Client: The target is proline-rich protein 1-like from Chenopodioideae, possibly just one domain of it.

Target sequence: MARSHMFLATILVLAFLGFANSAKTKINFSRVNTTRTTQEPIVAITIQGTIFCVSYDGDEWIPMKGAFARVSCLRFLVESTKTNENGYFSITLPPKRYIDCKVFLDRPADGDDCNVPTNTNKGLAGVPFTNPTHQPDNSIVYSVGPFVFNPSLLDPM

Starting minibinder, 65 residues: MKYTKKEKKLIKKAKSVQKKLIKLYKKNEENGPDDPKEDKKYVKKNFKYAKELNKLLKELKKEQQ

A model of the two together, with the target as the first chain:
């Protein structure tokens, strides 16, 4: 199931939430509006997630550096990005209307034996942009994954 | 001799599918993901080949138990 490495992705999301409280308080003092401003413009859209390799014995998920995630939208957008050393990836998009967008597990890191993509958390089917988290800085975040590669099972153990 | 005949057949099929995946990734790397229509084809092929590869590797693992 979940391993200690997935904890790092959770911490990053919580850090964003902690930042928000101070900014929201200042905004309330400087503006006079009758209600929460649902008309405030969204300034950015961030897609984030993690990619892991299943350990050779199947007991652990190990963060994968240099693996690829992909965002694909109808007509207008294809973006690809690599994970960092903690298996984390992030793509920030300008705030416009994207149609039928999905986030996919893409290809493995170059030369990595952990190279069999799986449909864990819909990595192969694609995760639609749903359930956004609104940030105090008026950005929104879509969190996906973890996505997972398996090692090749052709090597005799 | 470490592999049975059934295991050898599964390995051969799995290697064939994996070659298709490697070729798919290499072509995408060279051409880039500029065209959403071609990207949709790439994603569908990735899913198709990965699904088949995972199926074959699962069957191989069962055969080795």
């Amino acid at each position: 199931m979940a391993r200690s490495h997935m904890f790092l992705a959770t911490i990053l999301v919580l850090a964003f939430l902690g930042f928000a409280n101070s900014a929201k308080t200042k905004i309330n003092f400087s503006r006079v509006n009758t209600t929460r401003t649902t008309q405030e413009p969204i300034v950015a859209i961030t897609i984030q997630g993690t990619i892991f390799c299943v350990s050779y014995d199947g007991d652990e998920w190990i963060p994968m550096k240099g693996a690829f995630a992909r965002v694909s939208c109808l007509r207008f957008l294809v973006e690809s990005t690599k994970t960092n050393e903690n298996g984390y990836f992030s793509i920030t998009l300008p705030p416009k209307r994207y149609i039928d967008c999905k986030v996919f597990l893409d290809r493995p890191a170059d030369g990595d034996d952990c190279n069999v993509p799986t449909n864990t958390n819909k990595g192969l089917a694609g995760v639609p942009f749903t359930n956004p988290t609104h940030q105090p800085d008026n950005s929104i975040v879509y969190s996906v994954g973890p996505f997972v590669f398996n090692p090749s099972l052709l090597d005799p153990m | 001799m470490k592999y049975t005949k059934k295991e050898k057949k599964l390995i051969k099929k799995a290697k064939s599918v994996q070659k298709k995946l490697i070729k798919l990734y290499k072509k995408n790397e060279e051409n880039g993901p500029d065209d959403p229509k071609e990207d949709k084809k790439y994603v569908k092929k990735n899913f198709k080949y990965a699904k088949e590869l995972n199926k074959l590797l699962k069957e191989l693992k069962k055969e080795q138990q």

How does this design sit?

Consultant: The structures, and every verdict on binding drawn from them, are computed rather than measured. The binder lays two helices against the target. On the first, A14 touches target L154, Q18 hydrogen-bonds to target N115, and Y25 rests on target R107 and P108.

On the second, D39 and Y42 engage the target's charged strand residues R70 and D106, respectively. Binder V43, F47, A50, L53 and L57 cover a greasier stretch, including target F104, L124, P117 and V116, while binder N54 bonds to the backbone of P117.

Client: What about N28V+D39S? N28 hydrogen-bonds to target R70, while D39 forms a salt bridge with it and contacts target S72 and V78.

Consultant: This mutant is expected to be a stronger binder and becomes the parent, the base for further swaps. V28 leans on target R107, and S39 keeps the S72 and V78 contacts without the salt bridge. Binder Q18 gains a hydrogen bond to target S152, as do Y42 and N46 to the target's D106 backbone. Better seating may outweigh the lost R70 bonds, though neither swap is isolated.

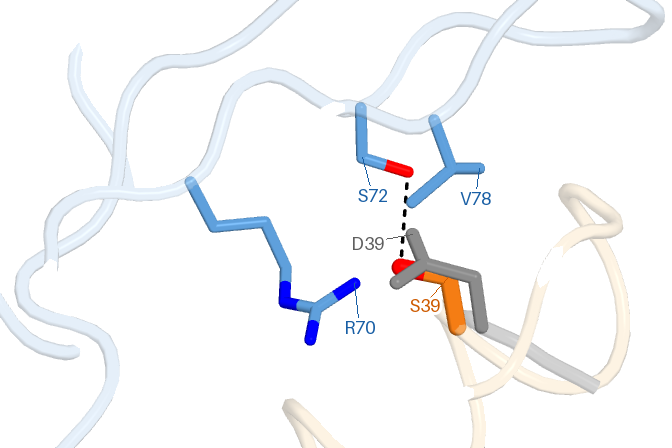
D39S beside target R70, S72 and V78, with the old side chain gray, the new one orange and target residues blue. Dashes in these pictures mark polar contacts in a single prediction; the discussion ignores those that don't recur across predictions.

Client: And Y3I+F47Y+L57K? Y3 grazes target D155, F47 covers target N119, L124 and A125, and L57 touches target V116 and L154.

Consultant: By the model, it is far less likely to bind, and no reliable pose emerges. Putting charged lysine against hydrophobic side chains is one plausible cost.

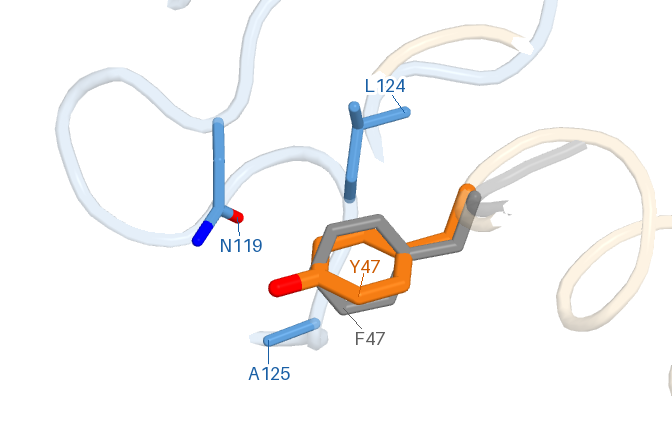
F47Y overlaid on the parent's pose, near target N119, L124 and A125.

Client: How does P36E+S39E+F47A fare? P36 lies against target L74, R75 and F76, S39 bonds to target S72, and F47 covers the target's L124 patch.

Consultant: Expect a far weaker binder, with no dependable placement. Removing both a rigid proline and an aromatic ring may sacrifice too much packing.

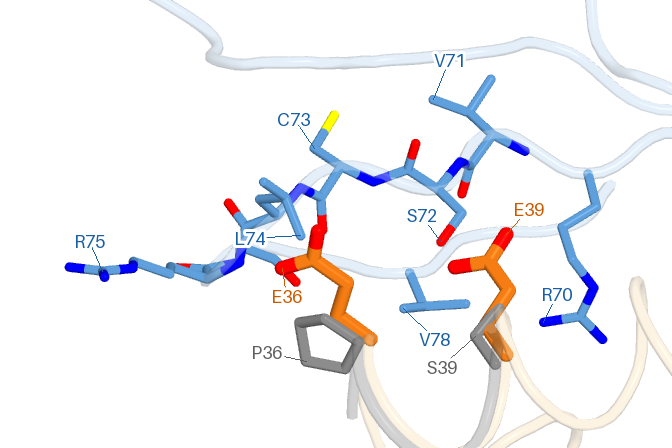
P36E+S39E overlaid on the parent's pose, near target R70, S72, R75, F76 and V78.

Client: Consider Q18R+Y25F+V43L. Q18 bonds to target N115 and S152, Y25 rests on target R107 and P108, and V43 meets target F104.

Consultant: The model rates it much less likely to bind and cannot place it with confidence, so no contacts reveal which swap hurts.

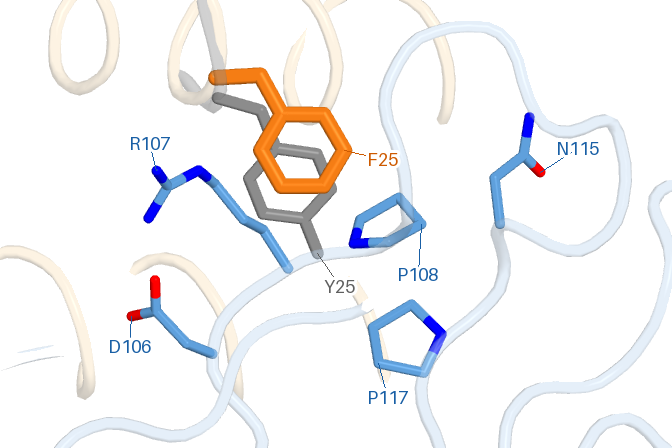
Y25F overlaid on the parent's pose, near target R107, P108 and P117.

Client: What of Y25F+S39E, changing the ring on target R107 and the serine on target S72?

Consultant: A much weaker binder is expected, and its pose is uncertain. Glutamate could in principle reach target R70, but this pair does not appear to suit this parent.

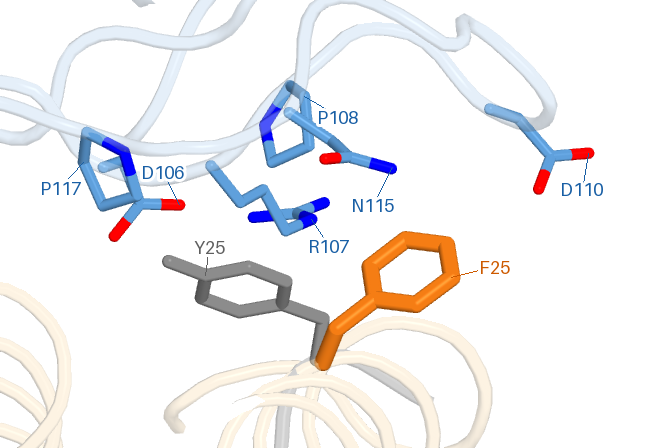
Y25F placed on the parent's pose, beside target D106, R107, P108 and D110.

Client: And Q18R+S39E, replacing the partners of target N115, S152 and S72?

Consultant: Binding is far less likely, by the model, with no trustworthy pose to explain why. Both swaps exchange a neutral hydrogen-bonding residue for a longer, charged one, and their effects cannot be separated.

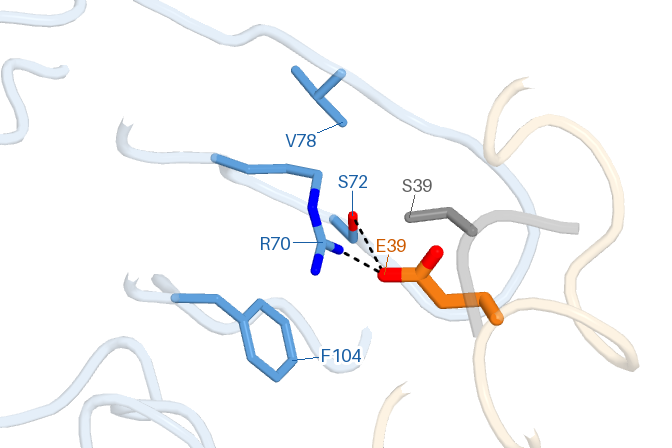
S39E with target R70, S72, V78 and F104.

Client: What happens with P33V+L53E? In the parent, loop residue P33 touches target R70, and L53 sits on target V116.

Consultant: It is expected to be a far weaker binder and finds no settled position. A carboxylate is a poor partner for valine, and losing proline may also loosen the loop.

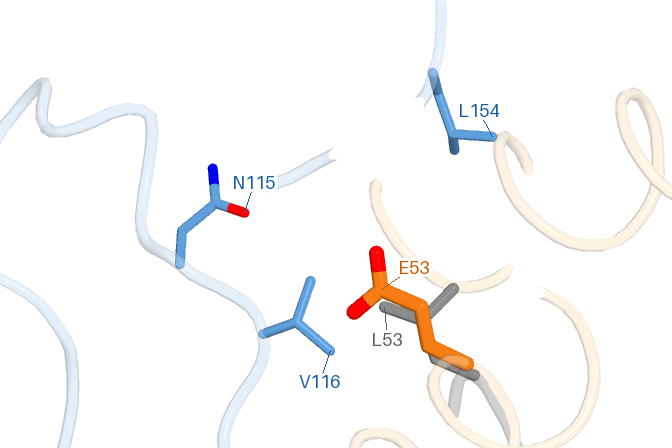
L53E overlaid on the parent's pose, near target N115, V116 and L154.

Client: P33R+L53F+N54S changes those same contacts, plus N54, which bonds to target N150 and the P117 backbone. What then?

Consultant: The model makes binding much less likely and offers no firm pose. Arginine might repel target R70, phenylalanine might crowd V116, and serine may be too short for asparagine's bonds.

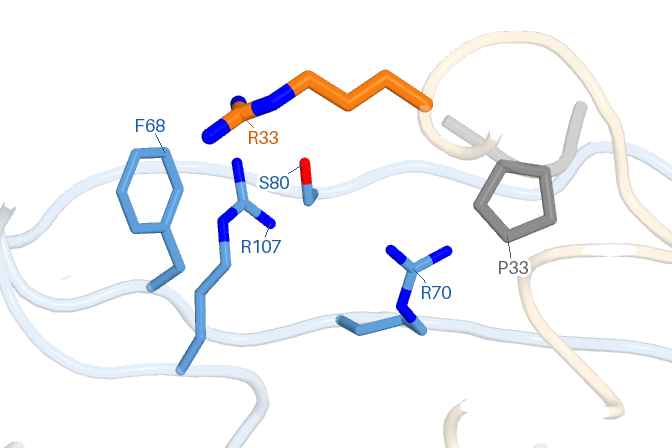
P33R overlaid on the parent's pose, near target F68, R70, S80 and R107.

Client: How about Y25R+Y42F+L60M? Y25 lies on target R107, Y42 touches target R70 and bonds to D106, and L60 skims target L154.

Consultant: This should be a far weaker binder, by prediction, and its placement is unresolved. Arginine would bring like charge to target R107, and phenylalanine lacks tyrosine's hydroxyl for bonding to D106. Either could matter.

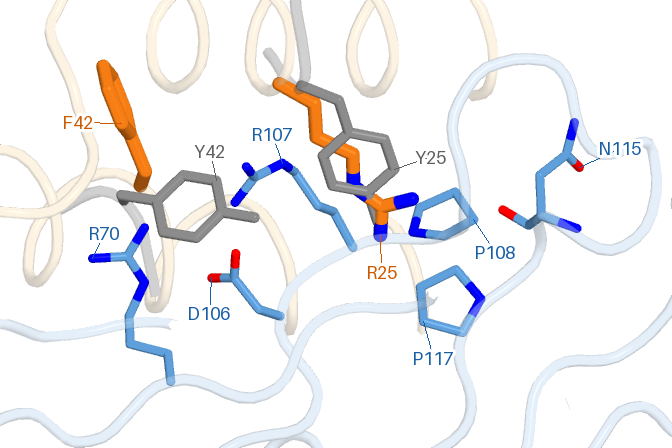
Y25R+Y42F overlaid on the parent's pose, near target R70, D106, R107 and P108.

Client: And K19N+L53I? K19 has no lasting target contact, while L53 meets target V116.

Consultant: It is much less likely to bind, by the model, and has no convincing pose. Isoleucine is still hydrophobic, so shape may matter at 53. Alternatively, asparagine at 19 may destabilize the first helix.

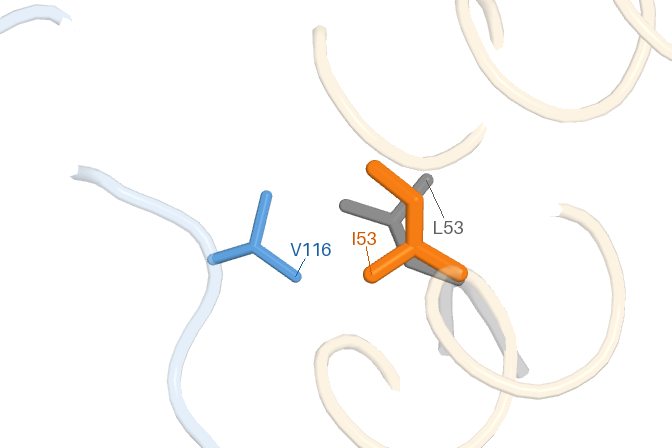
L53I overlaid on the parent's pose, beside target V116.

Client: What about Y25V+L53Q+N54Y? Y25 covers target R107 and P108, L53 touches target V116, and N54 bonds to target P117 and N150.

Consultant: The expectation is a far weaker binder, with no reliable arrangement. Losing a ring, a hydrophobic contact and asparagine's bonds together probably removes too much support.

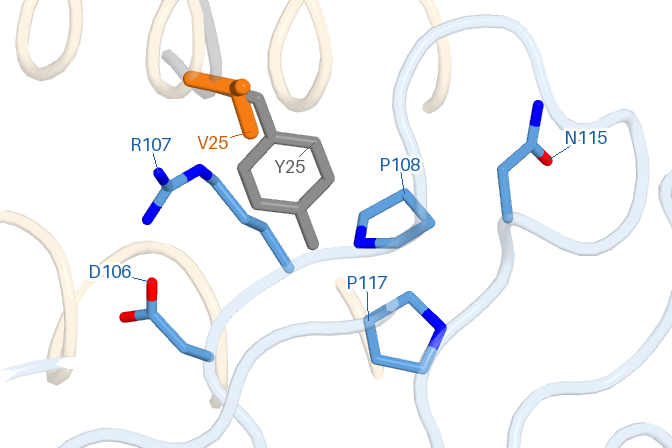
Y25V overlaid on the parent's pose, near target R107, P108 and P117.

Client: Consider Y25F+S39E+N46K. Y25 rests on target R107 and P108, S39 bonds to target S72, and N46 bonds to the target's D106 backbone.

Consultant: This mutant is more likely to bind, by the model, and becomes the parent. F25 extends its packing to target P117, and E39 forms a salt bridge with target R70 while holding S72. K46 pairs with the charge of target D106, bonds to the L105 backbone and touches L124. Some contacts go, including binder Y42's bond to the D106 backbone.

Since Y25F+S39E alone fares badly, N46K makes the difference in this combination. Its salt bridge may secure a pose in which the other swaps fit.

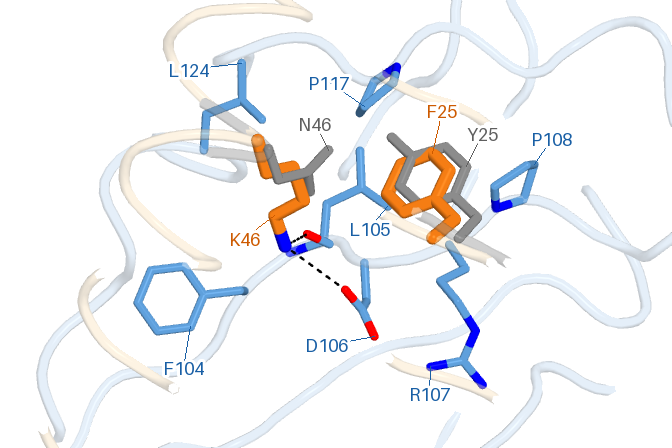
Y25F+N46K with target L105, D106, R107, P108, P117 and L124.

Client: What does Q18D+N54W do? Q18 contacts target N115 and L154, and N54 bonds to target N150 and the P117 backbone.

Consultant: It is expected to be a far weaker binder than the new parent. D18 only brushes N115, and W54 rests against N150 with neither of asparagine's bonds. The lost hydrogen bonds at both positions probably contribute.

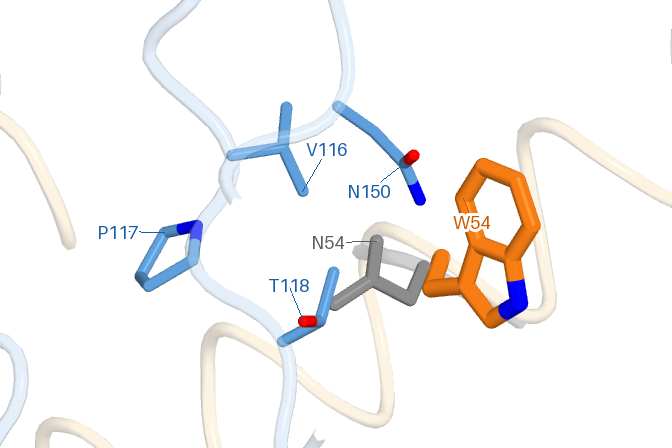
N54W with target V116, P117, T118 and N150.

Client: And M1A+N54A? M1 has no stable contact, while N54 holds target P117 and N150.

Consultant: The model finds it less likely to bind. Neither alanine keeps a hold on the target. Because position 1 contributes no steady contact either way, losing N54's bonds is the likelier cause.

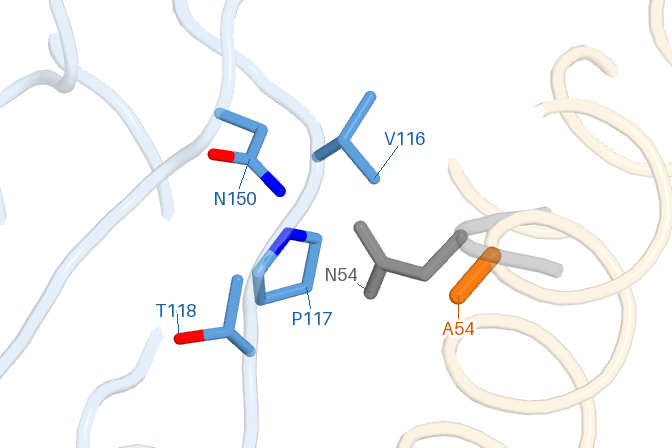
N54A with target V116, P117, T118 and N150.

Client: How about Q18R+D35S+F47A? Q18 contacts target N115 and L154, D35 grazes target F76, and F47 covers target N119, L124 and A125.

Consultant: A stronger binder is expected, and it becomes the parent. R18 forms a salt bridge with target D155, bonds to the S152 backbone and stays against L154. S35 still only grazes F76. A47 hardly reaches target L124, which binder K51 now touches.

The new charge pair may help, with K51 perhaps offsetting the missing ring. But Q18R and F47A also appear in poor mutants, so their value seems to depend on context, and no swap earns sole credit.

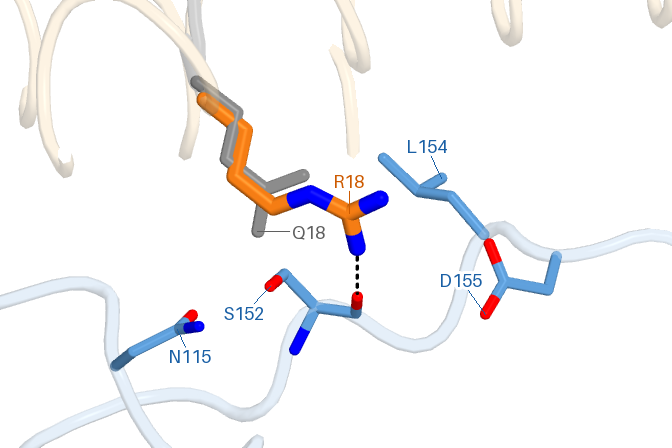
Q18R with target N115, S152, L154 and D155.

Client: What of E29D+E39K+A50Y? E29 touches target R107 near the like-charged D110, E39 pairs with target R70, and A50 nestles against target P117 and L124.

Consultant: By the model, binding is far less likely, and the pose is undetermined. Lysine would face R70 with the same charge, and tyrosine may not fit where alanine does.

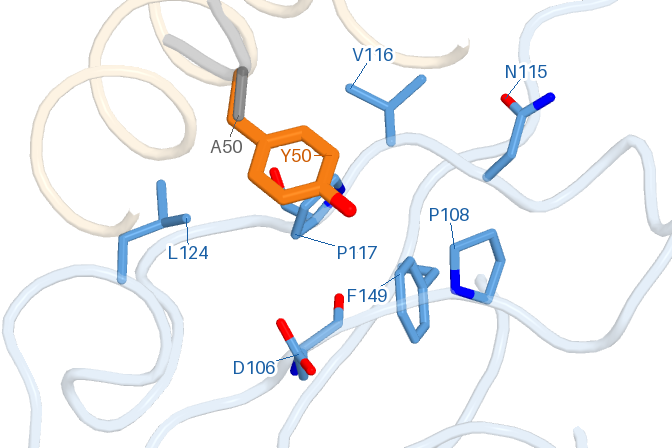
A50Y overlaid on the parent's pose, near target V116, P117, L124 and F149.

Client: Which design comes out best overall?

Consultant: The one carrying Q18R+Y25F+N28V+D35S+D39E+N46K+F47A relative to the start. It is expected to be a far stronger binder than the starting design, and its interface is predicted with confidence.

Final sequence: MKYTKKEKKLIKKAKSVRKKLIKLFKKVEENGPDSPKEEKKYVKKKAKYAKELNKLLKELKKEQQ

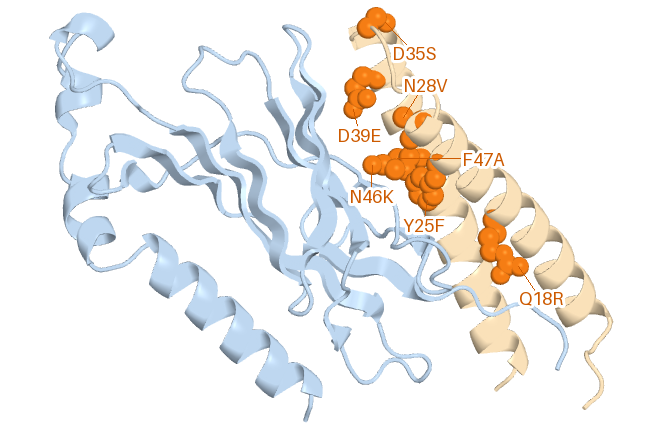
The whole final complex, with the target pale blue, the binder pale orange and side chains that differ from the start as orange spheres.

Client: So what does this target want from a binder?

Consultant: The predictions favor complementary charges working together: binder K46 against target D106, E39 against target R70, and R18 against target D155. E39 and R18 appear in improved designs only when K46 is present. They also favor keeping binder Y42 bonded to target D106, and N54 bonded to target N150 and the P117 backbone.

For packing, they favor an aromatic ring at binder position 25 over target R107 and P108, a small residue at 50 against target P117 and L124, and leucines at 53 and 57 by target V116 and L154. The ring at 47 is dispensable in the final combination.

They argue against positive charge at 25 or 39, polar residues at 53 or 57, bulk at 50, and replacing N54. Even hydrophobic substitutes for L53 appear only in poor mutants. These cautions all come from combined swaps, so each remains an inference.